Designing a minibinder to pair with a strand of a tick caspase-family protein

An exposed β-strand poses a double chemical problem. Its backbone amides and carbonyls need hydrogen-bond partners in the right register, while its side chains, where they are nonpolar, need shelter from water. The site studied here presented such a strand, flanked by helices and charged loops. The target was a caspase family p20 domain-containing protein from the tick Rhipicephalus, possibly a single domain of it, and the binder had 63 residues. All structures were computed, and the effect of each mutation was deduced from modelling rather than measured.

Target sequence: MRIFAGRPAPNYPVLPTALEDEEYRMTHPKRGKCVIFNNRFFAPHTKLSERRGTDLDADNLYYRFCGLGFESVIHHNFSRKEMLEELERLGQQNYQDDDCFVCCILTHGDRDVLYATDGKFPVDSVMDPFRGDVCPTLLGKPKLFFIQAACQ

Starting binder sequence: MKEYIIKFYVEEDDDDDDDDDDDDFLIIMMNNNKEIFFREATNIVRQISKKKKFKIYYEVEEE

Backbone model:
Amino acid sequence: MRIFAGRPAPNYPVLPTALEDEEYRMTHPKRGKCVIFNNRFFAPHTKLSERRGTDLDADNLYYRFCGLGFESVIHHNFSRKEMLEELERLGQQNYQDDDCFVCCILTHGDRDVLYATDGKFPVDSVMDPFRGDVCPTLLGKPKLFFIQAACQ
Amino acid sequence: MKEYIIKFYVEEDDDDDDDDDDDDFLIIMMNNNKEIFFREATNIVRQISKKKKFKIYYEVEEE
């Protein structure tokens, strides 16, 4: 594996992945939640094109994660306010009984920003509600954010 | 407790997608283990994109 674009090589050894050599540890009653934000249509003032094909991608992710045992949901065409409020709400939930958390976002983006249907927000706004000091019941549990967007 | 944020920047390598909805991917993992799950990120991208080659870059942020 090669790393380019000014990003360093791994700072520590790449071991056989825990996922390859063992299943994710299912030590809790629930696998976790998978929340999918799927944005296809954007307000005219954004000048962003319709993301044709994204509905199929969202459905594929939904069924994939359901098959892995996740409680999955798709949110379609959320505004900036709706996306940020839903992320905040999710960060306030109790995950004591969950193994992990997954959030997928299918939208337009640039370096360090993502677009909702009517405006942009920082990529870090996605993770911030789930940091350990904000969401302690996910502390030490895997949190995966899959983001499909043009990043520069 | 200390957590790490690992960002994987995934660029498609082998198609003519200037106007395609197959955009670049960003995968972010938050975990208390420094190990990088690069193979899992690649597997997720392959399951979604199919038939595409990828270049993956990453950076690590300590909380």

In the starting model, the binder's second strand lay along the target's strand, with binder residues 24, 26, 28 and 30 making backbone hydrogen bonds to target Ala149, Ile147, Phe145 and Lys143, respectively. The binder's helix reached target Leu61, Arg64 and Phe146. Each mutant was made from the working design, the best so far, and compared with it.

The first mutant changed binder Phe25 to Ile and Lys34 to Val, and predicted binding was reduced. Phe25, in the pairing strand, had rested against target Phe146 and Gln148, whereas Lys34 sat in a loop with no consistent contact. The mutant could not be placed reliably on the target. Losing the aromatic ring was a plausible cause, but the two mutations were not separated.

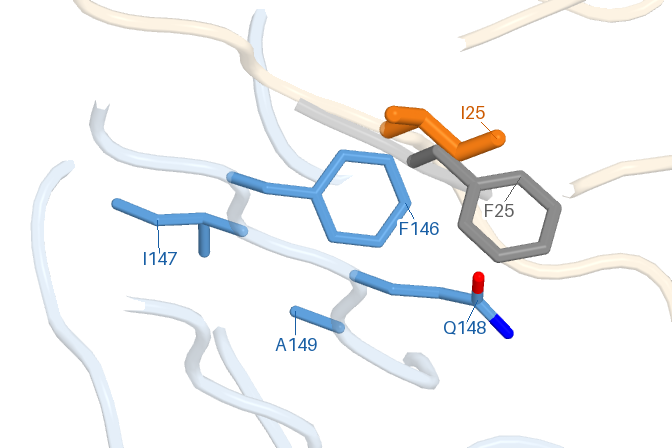
Binder Phe25 to Ile near target Phe146 and Gln148, with the old side chain in gray, the new one in orange and target residues in blue. These views use one predicted model apiece and draw its polar contacts as dashes; a bond that most other predictions lack is treated as absent in the text.

Changing binder Met30 to Arg and Lys34 to Glu greatly reduced predicted binding. Met30, late in the pairing strand, had lain against target Met127, Arg131, Lys143 and Phe145. No dependable model of the new complex emerged, but an arginine there would have brought positive charge close to two basic residues. Repulsion was a reasonable inference, although the charge reversal in the loop may also have contributed.

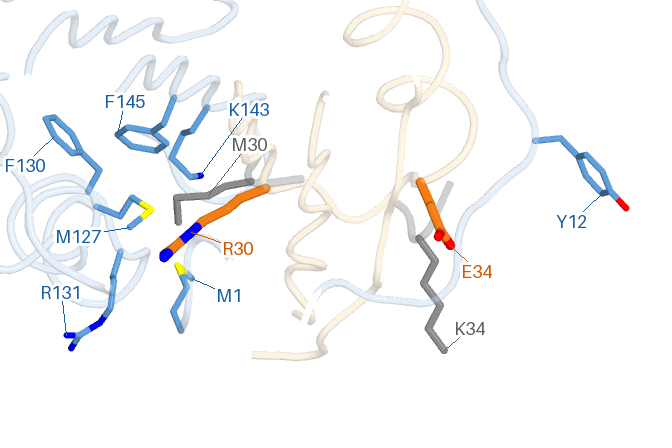
Binder Met30 to Arg and Lys34 to Glu, with target Met127, Arg131, Lys143 and Phe145.

With binder Asp24 changed to Tyr and Met29 to Asp, predicted binding was reduced. Asp24 had paired with target Ala149 through its backbone, and Met29 had covered target Leu144. The mutant's position was again uncertain. A carboxylate is costly to bury against leucine, which may explain the result, but the bulky tyrosine could not be excluded. The starting sequence remained the working design.

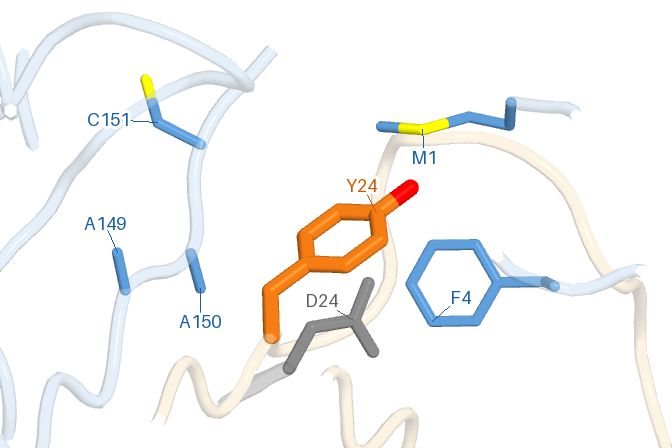
Binder Asp24 to Tyr, with target Ala149, Ala150 and Cys151.

Mutation of binder Gln47 to Trp left predicted binding essentially unchanged. This helix residue had hydrogen-bonded to target Arg64. Tryptophan made a hydrogen bond to that residue involving the backbone and lay against both Arg64 and Leu68, while the binder shifted and brought its Tyr9 and Leu26 onto target Phe4. The added nonpolar contact gave no net benefit, and glutamine was retained.

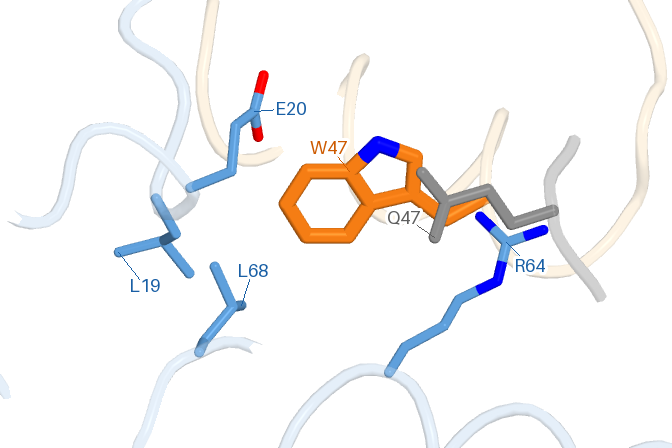
Binder Gln47 to Trp, with target Arg64 and Leu68.

Predicted binding was also about the same after changing binder Asp23 to Trp and Arg39 to Asn. At the start of the pairing strand, Asp23 had formed a salt bridge with target Arg51 and touched Ala149. In a shifted complex, tryptophan hydrogen-bonded to the backbone of target Arg111 and contacted Arg111, Ile147 and Ala149. Helix residue 39 merely exchanged a glancing contact with target Thr17 for one with Tyr12. The new packing may have offset the lost salt bridge. Neither mutation was kept.

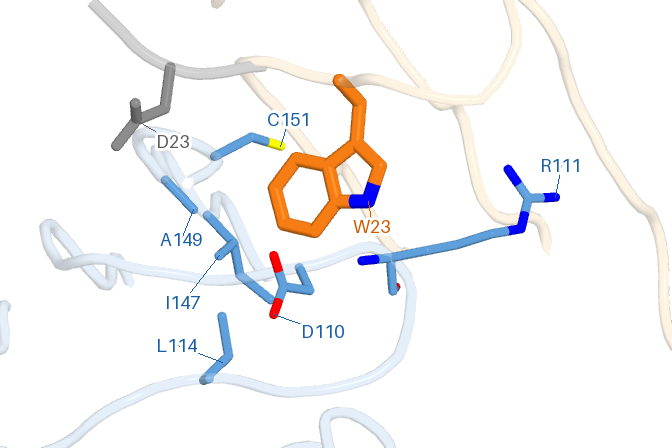
Binder Asp23 to Trp near target Arg111, Ile147 and Ala149, with the old binder superimposed on the new pose.

The next mutant changed binder Met30 to Ile and Ile44 to Leu, and predicted binding was improved. Ile30 kept the backbone bond and contact with target Lys143 but gave up methionine's other partners. In the helix, Leu44 reached target Phe65 as well as Phe146. The binder shifted, gaining contacts from its Phe37 to target Thr17 and its Ile48 to target Asp57, while its Lys7 lost a salt bridge to target Asp124. Isoleucine's β-branched side chain favors strand geometry, and leucine suits both helices and aromatic neighbors, so either could have helped. This became the working design.

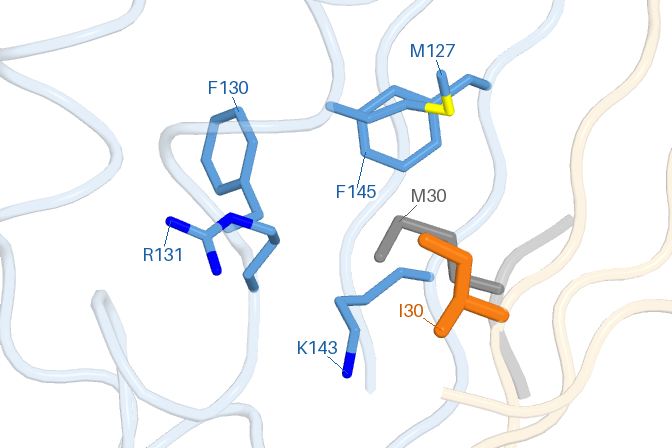
Binder Met30 to Ile, with target Met127, Arg131, Lys143 and Phe145.

Changing binder Met29 to Val and Ile36 to Leu greatly improved predicted binding. Val29 only grazed target Lys143 and Leu144, and Leu36 lacked the contact that isoleucine had made from its loop to target Leu15. Binder Phe37 also left target Thr17, but binder Asn32 gained a hydrogen bond to the backbone of target Gly140. Direct contacts at the mutated positions did not explain the gain. Valine may have steadied the strand and positioned the following loop, though its effect was not isolated. Both mutations were carried forward.

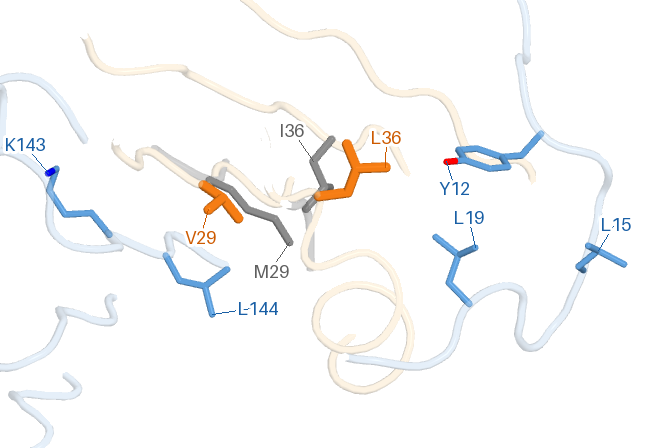
Binder Ile36 to Leu and Met29 to Val, with target Leu15, Lys143 and Leu144.

When binder Leu36 was changed to Gln, predicted binding was sharply reduced. Leucine had made no consistent target contact, and glutamine only brushed target Glu23 and Tyr24. Yet the binder moved, losing the hydrogen bonds from its Asn32 to target Gly140 and its Gln47 to the backbone of target Asn60, along with the contact of its Tyr57 with target Pro8. A nonpolar residue at 36 may therefore have supported the binder's own shape.

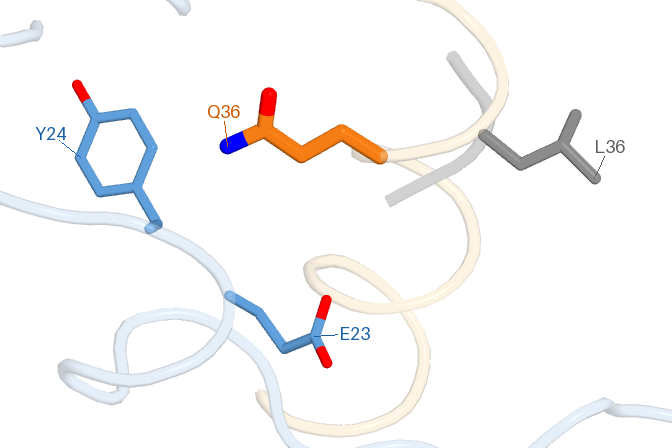
Binder Leu36 to Gln near target Glu23 and Tyr24, with the old binder superimposed on the new pose.

Changing binder Arg46 to Gln reduced predicted binding. From the helix, arginine had hydrogen-bonded to the backbone of target Pro16, whereas the shorter, neutral glutamine found no steady partner. New contacts from binder Phe37 to target Thr17, and from binder Tyr57 to target Gly6 and Arg7, apparently did not compensate. Arginine stayed.

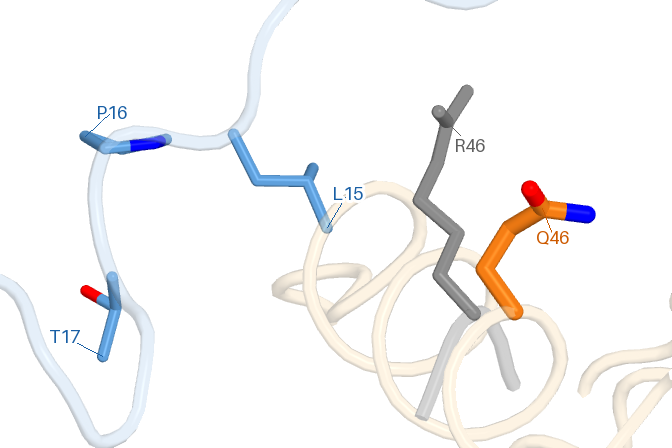
Binder Arg46 to Gln, with target Leu15, Pro16 and Thr17.

For the mutant combining binder Glu11 to Lys with Phe25 to Leu, predicted binding was greatly reduced. Glu11, in the first strand, had formed salt bridges with target Arg2 and Arg7, which lysine could not replace. Leu25 still touched target Phe146 but no longer Gln148. The binder shifted, its Asn32 lost the bond to target Gly140, and its Gln47 lost contacts with target Asn60 and Arg64. Both the reversed charge and the smaller side chain were plausible causes.

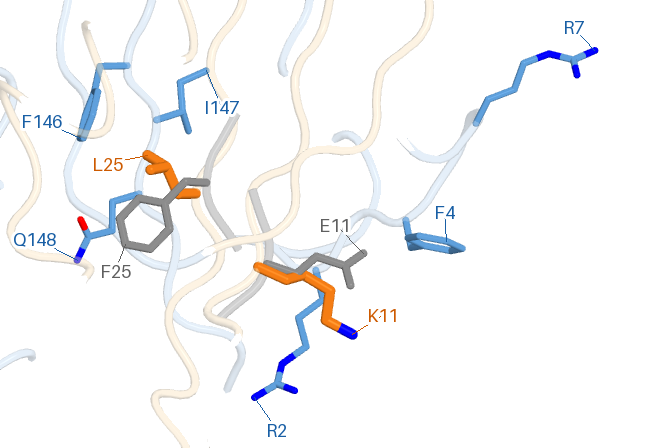
Binder Phe25 to Leu and Glu11 to Lys, with target Arg2, Arg7, Phe146 and Gln148.

Mutation of binder Glu40 to Asn reduced predicted binding. Glutamate had held no steady target contact from its place in the helix, while asparagine touched target Ala18. Binder Phe38 and Tyr57 also gained contacts, with target Pro13 and Arg7 respectively, but binder Gln47 lost its hydrogen bonds to target Asn60 and Arg64. Asparagine is a poorer helix former and may have disturbed this part of the interface indirectly.

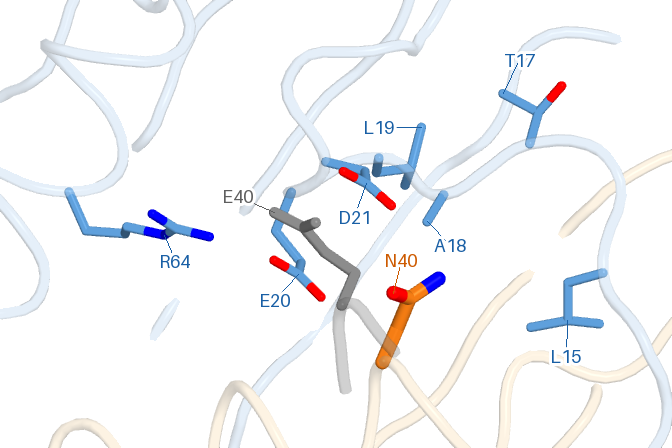
Binder Glu40 to Asn, with target Thr17, Ala18 and Arg64.

Changing binder Asn31 to Gly reduced predicted binding by a large margin. Asparagine, at the end of the pairing strand, had rested on target Pro142, while glycine made only slight contact with Lys141. The binder shifted, bringing its Phe37 to target Tyr24 but breaking the bond from its Asn32 to target Gly140. Glycine probably both removed useful packing and loosened the backbone.

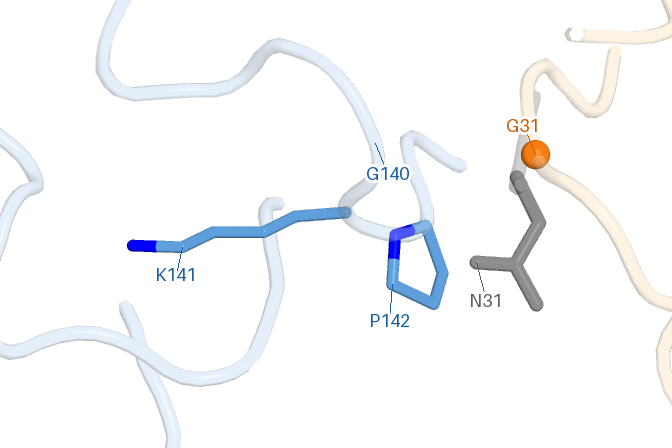
Binder Asn31 to Gly, with target Gly140, Lys141 and Pro142.

Returning binder Val29 to Met and Ile30 to Met greatly reduced predicted binding. The methionines touched more of the target, with Met29 against Leu144 and Met30 against Arg131, Lys143 and Phe145. Binder Phe37 and Tyr58 also gained contacts, with target Tyr24 and Pro10 respectively, but the bond from binder Asn32 to target Gly140 disappeared. Because Leu36 and Leu44 were still present, this mutant showed that the Val29 and Ile30 pair mattered, perhaps by holding the strand in shape.

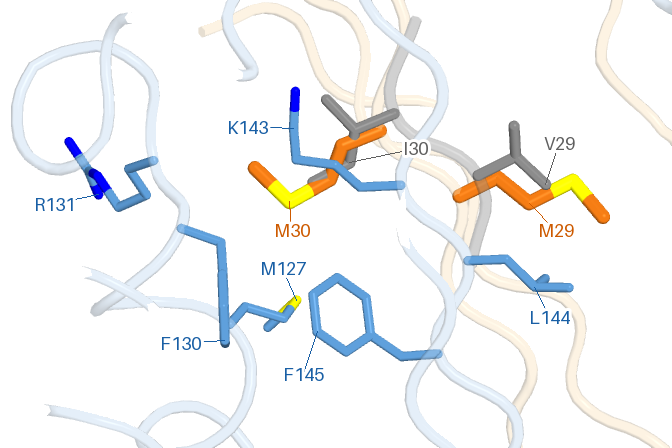
Binder Ile30 to Met and Val29 to Met, with target Arg131, Lys143, Leu144 and Phe145.

Binder Phe25 to Met, together with Ile30 to Asn, also left predicted binding much reduced. Met25 kept contact with target Gln148 but lost Phe146. Asn30 made the same Lys143 contacts as isoleucine, although asparagine is less suited to a strand. In the shifted complex, binder Asn32, Gln47 and Ile48 lost their links to target Gly140, Asn60 and Asp57, respectively. The loss could not be assigned to either mutation alone.

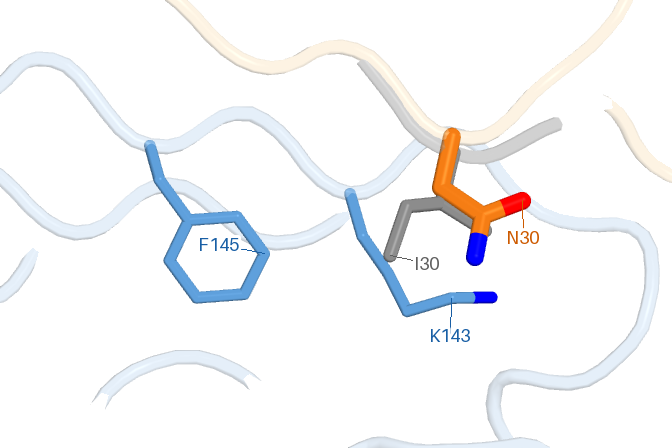
Binder Ile30 to Asn, with target Lys143 and Phe145.

When binder Asn43 was changed to Asp, predicted binding was improved. Both versions of this helix residue only grazed target Arg64, but the binder shifted and its Val29 settled against target Leu144. Attraction between the carboxylate and the arginine was a possible explanation, although no salt bridge was seen. This mutant became the working design.

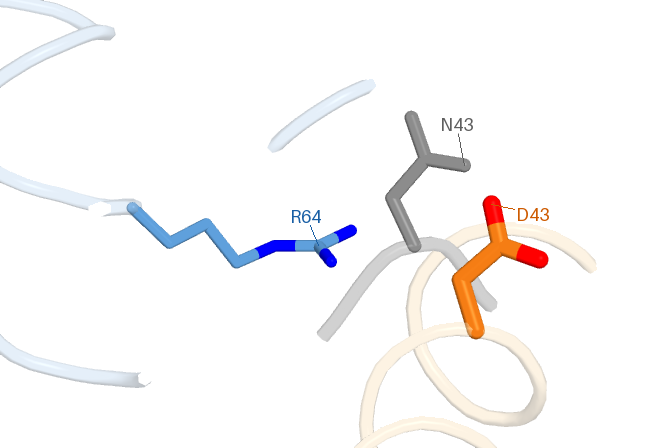
Binder Asn43 to Asp, with target Arg64.

Changing binder Asn32 to Asp and Gln47 to Phe reduced predicted binding. Asp32 still touched target Gly140 but lost the hydrogen bond, consistent with a carboxylate's inability to donate one. Phe47 lay against target Asn60, Leu61 and Arg64 without glutamine's hydrogen bonds. As the binder shifted, its Leu44 traded target Arg64 for Leu144, and its Tyr58 left target Ala9. Since tryptophan had been tolerated at 47 in the starting design, aromatic bulk alone was an unconvincing explanation, and the lost hydrogen bonds seemed the likelier cause.

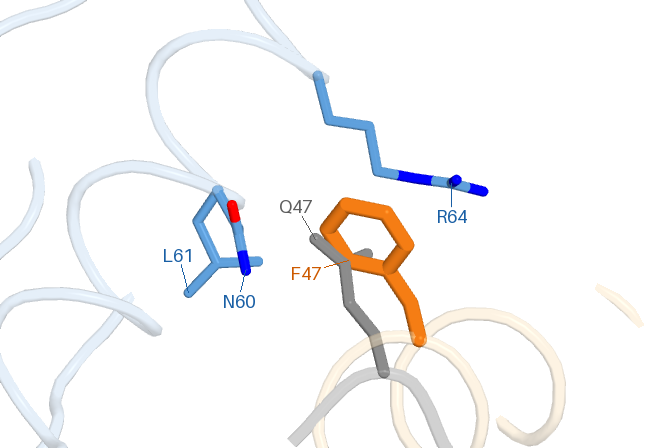
Binder Gln47 to Phe, with target Asn60, Leu61 and Arg64.

The best design overall was thus the Asp43 mutant, which also carried Val29, Ile30, Leu36 and Leu44. Its predicted binding was greatly improved over the start, and its interface was modelled with confidence.

Final binder sequence: MKEYIIKFYVEEDDDDDDDDDDDDFLIIVINNNKELFFREATDLVRQISKKKKFKIYYEVEEE

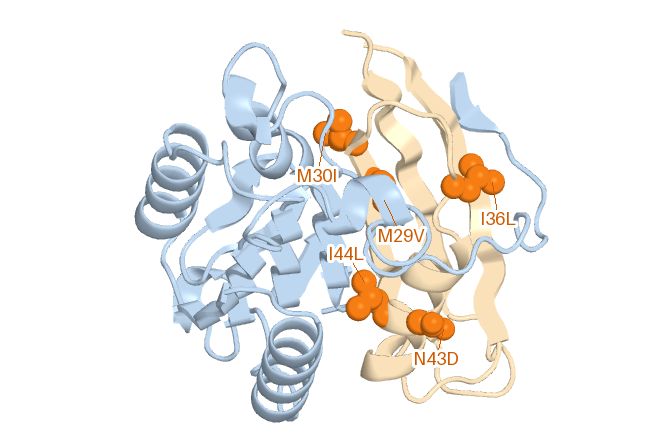
The final complex, with the target in pale blue, the binder in pale orange and the side chains that differ from the start as orange spheres.

The predictions favored a binder strand paired through residues 24, 26, 28 and 30 with target Ala149 to Lys143, with nonpolar Leu26, Ile27 and Ile28 covering the target strand and β-branched Val29 and Ile30 continuing it. They favored Asn31 against target Pro142 and Asn32 hydrogen-bonded to target Gly140. Phe25 over target Phe146 and Gln148 appeared worth keeping, though it was never changed alone. In the binder's helix, the preferred arrangement had Leu44 and Ile48 over the patch formed by target Leu61, Phe65 and Phe146, Asp43 and Gln47 near target Arg64, and Glu40 and Arg46 retained.

The predictions disfavored glycine at binder position 31, glutamine in place of Leu36 and the methionine pair at 29 and 30. With less certainty, they argued against charged residues at 29 or 30 and positive charge at 11, facing target Arg2 and Arg7. Large aromatics at 23 or 47 brought no evident gain. Overall, the models favored a well-paired strand with its flanking hydrogen bonds intact over additional side-chain contact.